Scientist: The target is an S-protein homolog from Punica granatum.

Its sequence is: MTMFEKYASSFILVSLFLLWNQGTVCVKADSVTVRIEPDYPGSSSFGIHCESADDDLGGHTIAQGSFYSFDFSPNVWGTTLFHCALDWQGRGVSFAIYDEKRDLISRCDKLCLWKVRPDGVVGFPENHKESSDLFFPWTR

The starting minibinder is: QEDDDAALSAEFRRLWAEYSRAYREEARENRRRRRRRSRGGGRRRRGEDYDDFEDWLRDFNEDWAERRAAQ

Colleague: All the structures and binding outcomes we discuss are computed by a prediction model rather than measured.

Scientist: What does F to Y at position 60, in the binder's third helix, do?

Colleague: Predicted affinity falls sharply. In the starting design, F60 rests against the target's S94. With tyrosine, the binder has no reliable placement on the target, so there are no new contacts to interpret. The added hydroxyl may be hard to accommodate there. The starting design remains the template, meaning the best so far, on which each mutation is made.

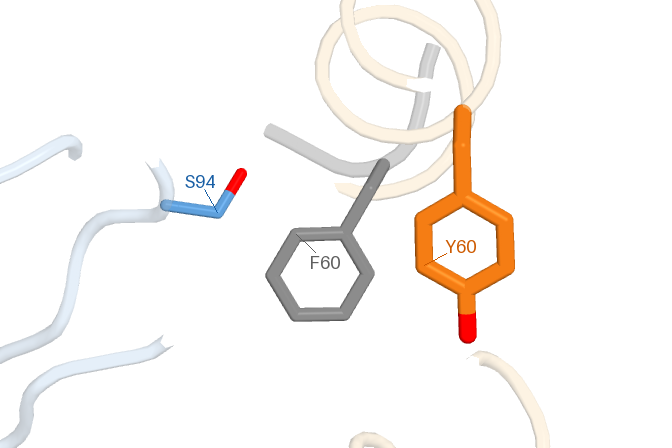
F to Y at position 60 beside target S94, with the old side chain in gray, the new one in orange and the target in blue. Each close-up shows one of several predicted models, with close polar atoms joined by dashes; the discussion ignores those that don't recur across predictions.

Scientist: And next door, N to D at position 61?

Colleague: That design is a far poorer predicted binder. The binder's N61 hydrogen bonds to both the backbone and side chain of target S94, while the mutant's position is uncertain. Aspartate has nearly the same shape, but it is charged and lacks the amide's hydrogen bond donor. Either difference could matter.

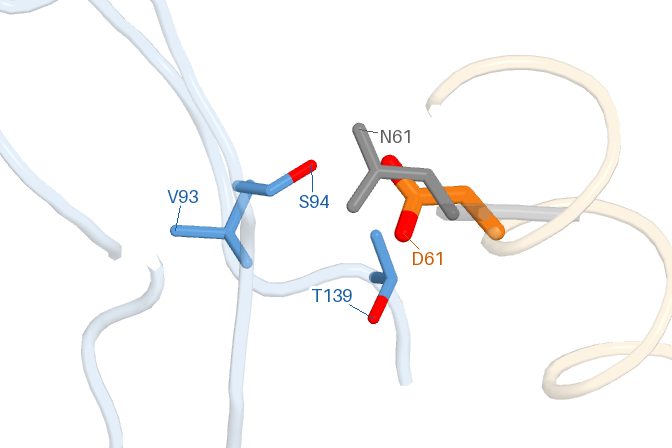
N to D at position 61, with target V93, S94 and T139.

Scientist: Near the end of that helix, what about R to Q at position 68?

Colleague: It is expected to be a much weaker binder. R68 lies against target R140 and hydrogen bonds to its backbone. Glutamine is shorter and neutral, and may be unable to keep that hold, though the modelled complex is too uncertain to show this.

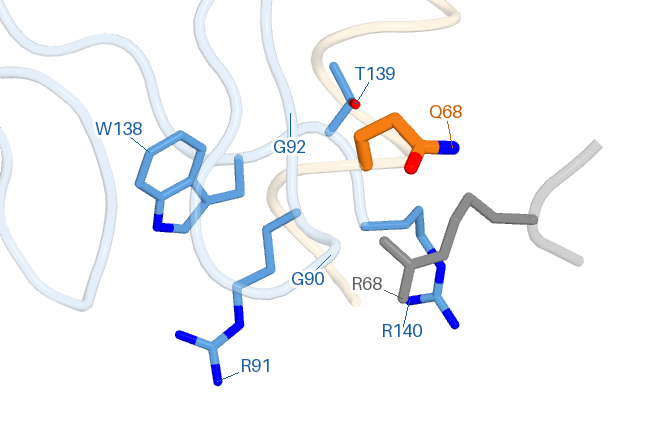
R to Q at position 68, with target G90 to G92 and W138 to R140.

Scientist: How does N to Y at position 61 fare?

Colleague: Predicted affinity drops steeply, and no dependable binding arrangement emerges. A bulky ring replaces the small amide that bonds to target S94, and it probably cannot reproduce that geometry.

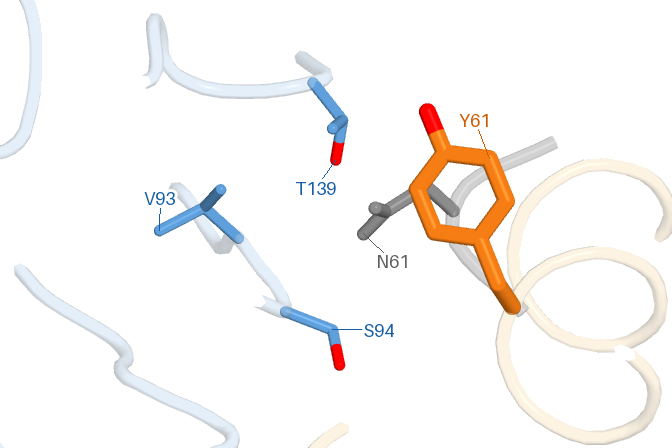
N to Y at position 61, near target V93, S94 and T139.

Scientist: In the first helix, what happens with R to W at position 13?

Colleague: Predicted affinity rises greatly, and this design becomes the template. R13 touches only target D87, forming a salt bridge. W13 keeps contact with D87, now with a hydrogen bond, and spreads across target G47, I48, H49 and A85. The likely advantage is that its broad ring covers the strand surface while still offering a donor.

Elsewhere, the binder's A27 meets target A53, and its R31 gains a salt bridge to target D54. Binder R24 loses its bond to the A53 backbone, L57 leaves target H83, and N61 loses its bond to the side chain of target S94.

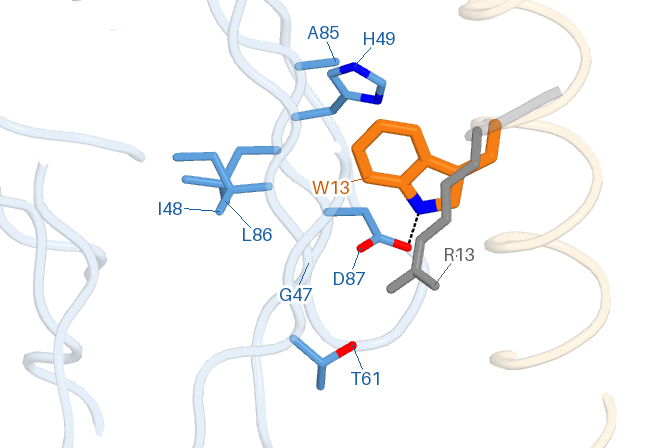
R to W at position 13, among target G47, I48, H49, A85 and D87.

Scientist: With W13 in place, what about W to Y at position 64, in the third helix?

Colleague: This is a poorer predicted binder than the template. W64 both touches target T139 and hydrogen bonds to it. Tyrosine keeps the contact without the bond, which suggests that its hydroxyl cannot stand in for tryptophan's ring NH here.

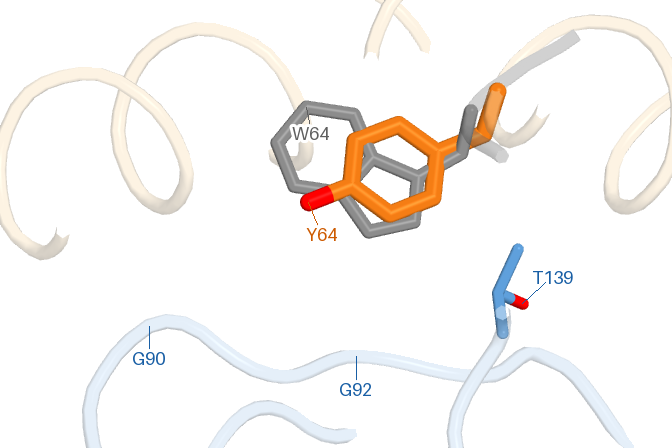
W to Y at position 64, with target G90, G92 and T139.

Scientist: What does R to H at position 46, in the binder's loop, do?

Colleague: Predicted affinity is about the same. Neither side chain holds a steady contact with the target in this comparison. The binder's A65 comes against target T139 without evident benefit, and the template keeps R46.

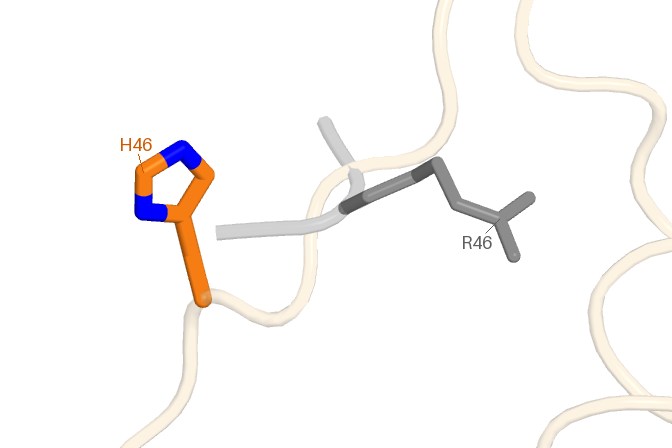
R to H at position 46, with no target residue near enough to draw.

Scientist: And R to A at position 46?

Colleague: That design is expected to bind about as well as the template. Alanine makes no lasting target contact either, although binder W13 adds one with target L86. Removing most of the side chain has so little effect that R46 appears to contribute little. The mutation is not carried forward.

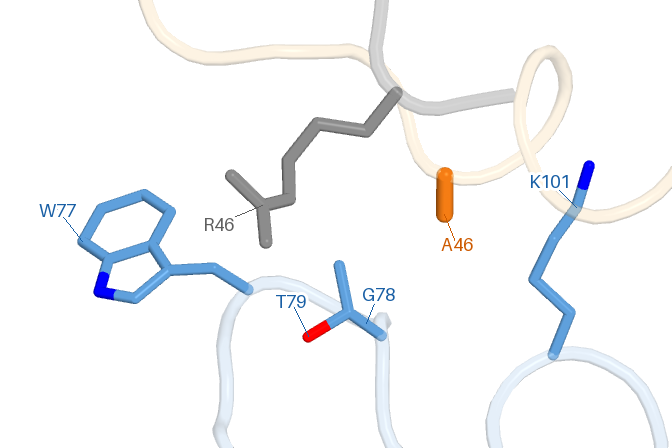
R to A at position 46, with target W77, G78, T79 and K101.

Scientist: What comes of N to H at position 61?

Colleague: Predicted affinity falls. In this template, N61 hydrogen bonds to the backbone of target S94 and touches S94 and T139. Histidine retains only T139. The binder's R68 also loses a bond to the backbone of target G90 and sits near the like charge of target R140. Losing the hold on S94 is a plausible cause, so N61 stays.

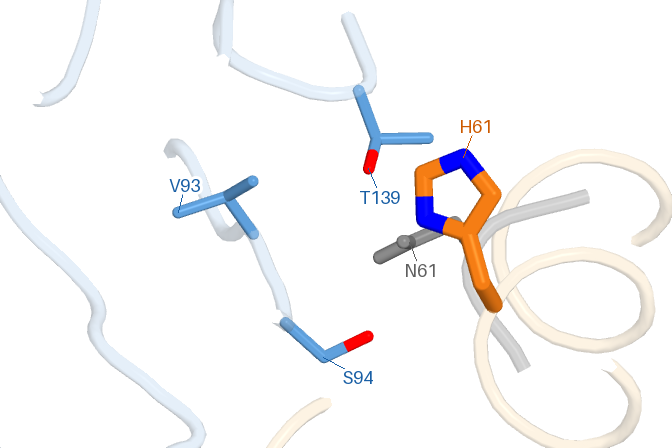
N to H at position 61, beside target V93, S94 and T139.

Scientist: Back in the first helix, how about A to V at position 27?

Colleague: It is a better predicted binder and becomes the template, carrying both W13 and V27. Alanine and valine each touch target A53, but valine's extra methyl groups may fit more snugly against that loop. The binder's R24 regains its bond to the A53 backbone while giving up some contact with target E51, and binder D49 now meets A53 too.

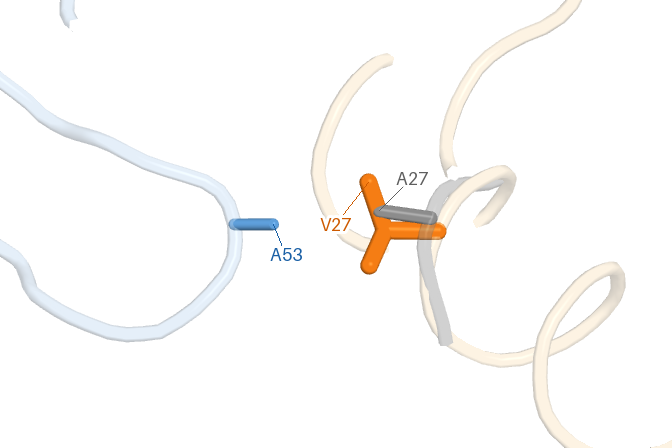
A to V at position 27, next to target A53.

Scientist: What about G to E at position 47, in the binder's loop?

Colleague: That one is expected to be a weaker binder. Neither residue steadily touches the target, and a new contact between binder L57 and target A96 does not explain the decline. Glycine allows backbone shapes that other residues resist, which this loop may need.

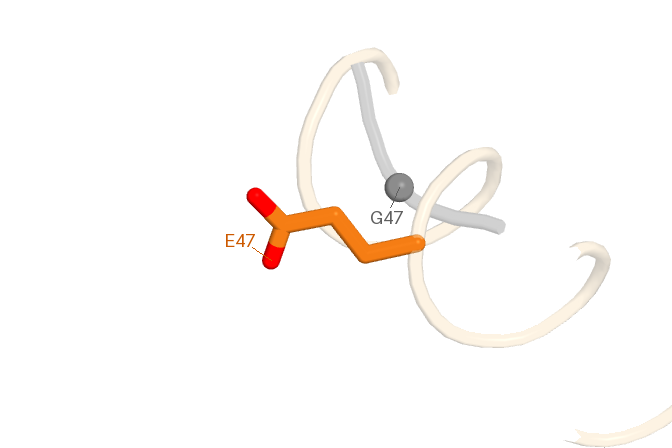
G to E at binder position 47, with no target residue within drawing range.

Scientist: And A to E at position 17, in the first helix?

Colleague: Predicted affinity is essentially unchanged. Neither alanine nor glutamate engages the target consistently, so the extra length and charge seem tolerated but unused. The template keeps A17.

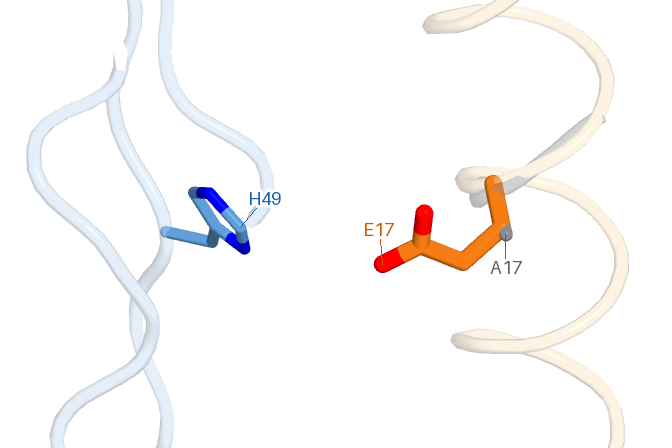
A to E at position 17, with target H49.

Scientist: How does L to I at position 57, in the third helix, turn out?

Colleague: It gives a poorer predicted binder. L57 sits against target S94 and F95, and isoleucine keeps both while adding H83 and A96. However, the binder's Y23 loses its contact with target E51 and its bond to the A53 backbone, and binder D49 leaves A53. Branching closer to the backbone may shift how the helices sit, so that local gains cost contacts elsewhere.

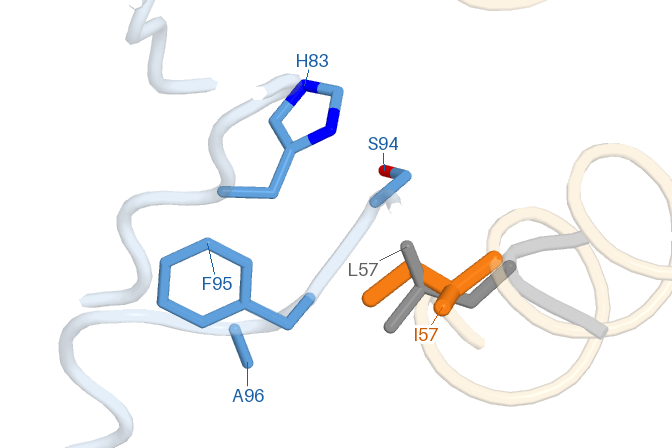
L to I at position 57, among target H83, S94, F95 and A96.

Scientist: In the second helix, what does G to E at position 42 do?

Colleague: It leaves predicted affinity about level, and the template stands. Neither residue has a stable target contact. The binder's R68 stops resting against target R140, apparently at little cost.

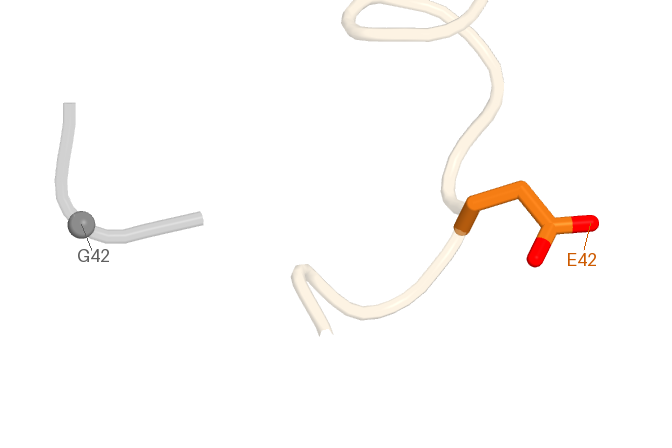
G to E at position 42, with no target residue close enough to show.

Scientist: What about D to S at position 5, early in the first helix?

Colleague: The design is a comparable predicted binder. D5 lies against target Q89 and G90, whereas serine only grazes them. Close contact at this edge therefore seems dispensable, though the template retains D5.

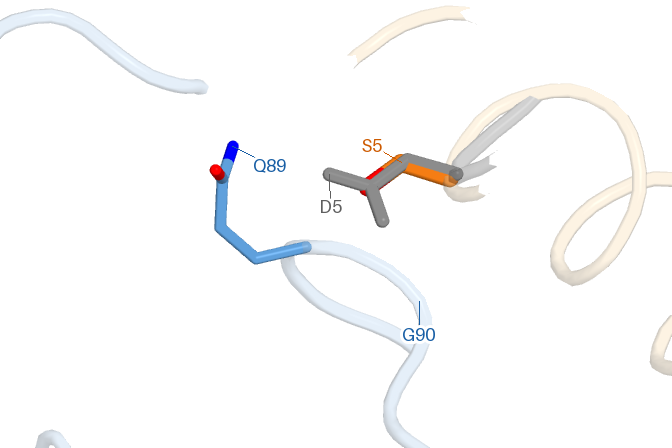
D to S at position 5, beside target Q89 and G90.

Scientist: What happens with N to M at position 61?

Colleague: Predicted affinity falls a long way. Methionine touches target S94 and T139, as asparagine does, and adds V93, but the hydrogen bond to the S94 backbone is gone. Binder W16 and F53 gain contacts, while Y23 loses its hold on target E51 and A53. All the replacements tried at position 61 fare worse, which suggests a need for asparagine's compact, neutral amide.

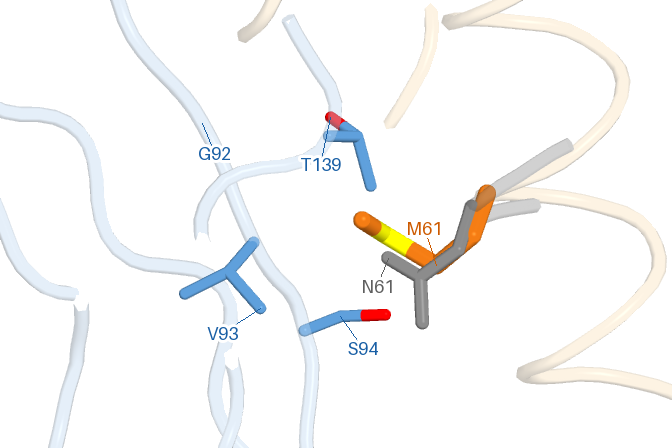
N to M at position 61, with target G92, V93, S94 and T139.

Scientist: And D to T at position 49, in the binder's loop?

Colleague: A weaker binder is expected. D49 touches target A53, while threonine has no persistent target contact. Binder Y23 also loses its contact and backbone hydrogen bond with A53, although W16 gains a contact with target C84. Aspartate may help keep this part of the binder seated around A53.

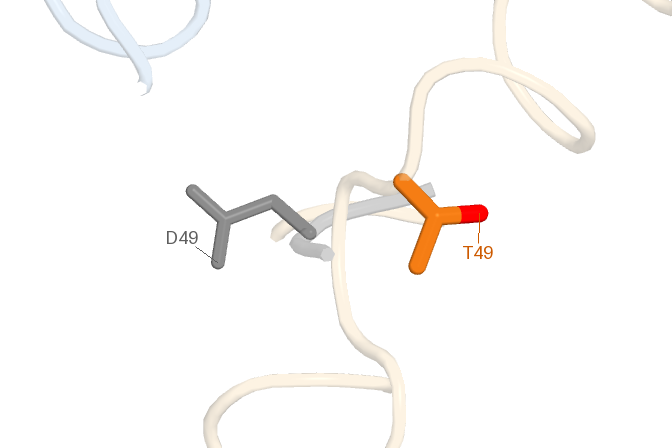
D to T at position 49, with no target residue near enough to appear.

Scientist: What does R to H at position 31, in the first helix, do?

Colleague: The result is a far poorer predicted binder. R31 forms a salt bridge with target D54, whereas histidine makes no steady contact, and binder D49 also loses target A53. Being shorter and mostly uncharged at neutral pH, histidine probably lacks both the reach and the charge for that pairing.

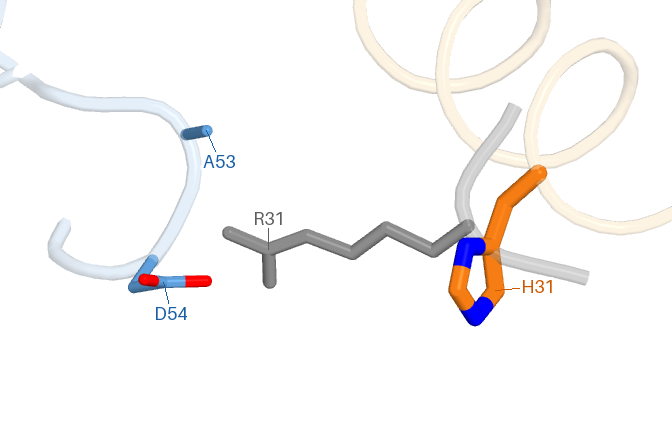
R to H at position 31, with target A53 and D54.

Scientist: Which design is best overall?

Colleague: The one combining R to W at position 13 with A to V at position 27. It is a far better predicted binder than the start, and its interface is modelled with confidence.

Its sequence is: QEDDDAALSAEFWRLWAEYSRAYREEVRENRRRRRRRSRGGGRRRRGEDYDDFEDWLRDFNEDWAERRAAQ

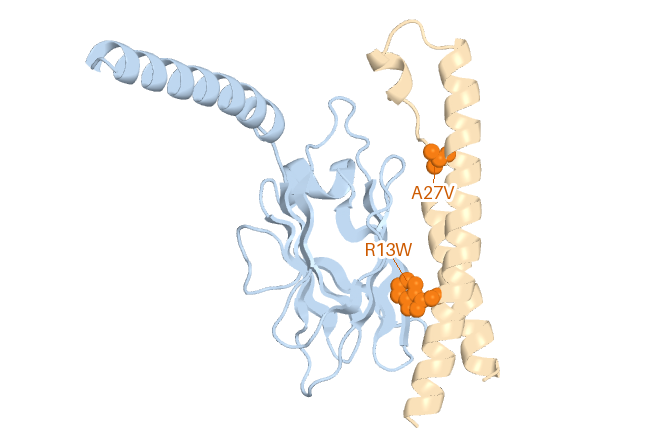
The whole final complex, with the target in pale blue, the binder in pale orange and the changed side chains, W13 and V27, as orange spheres.

Scientist: So what does this target want from a binder?

Colleague: Along the binder's first helix, the predictions favor broad aromatic coverage of the target's strands. Tryptophan at position 13 covers target G47 to H49 and A85 while bonding to D87. Binder F12 and W16 flank it, though neither is tested by mutation.

Around the target's S52 to D54 loop, they favor valine at binder position 27 and aspartate at 49, both against A53, and a long, positive arginine at 31 to reach D54. Binder Y23 and R24 hydrogen bond to that loop's backbone, and several poorer designs lose contacts there.

On the third helix, they favor leucine at 57 and phenylalanine at 60 against target S94, asparagine at 61 bonding to its backbone, tryptophan at 64 against target T139, and arginine at 68 reaching target G90 and R140.

Binder positions 5, 17, 42 and 46 tolerate the mutations tried, without gain. The predictions argue against putting glutamate in place of the binder's loop G47, trading a hydrogen bond at 61 for extra bulk, or assuming that a similar side chain is a safe substitute, since even a single added hydroxyl at position 60 sharply lowers predicted affinity.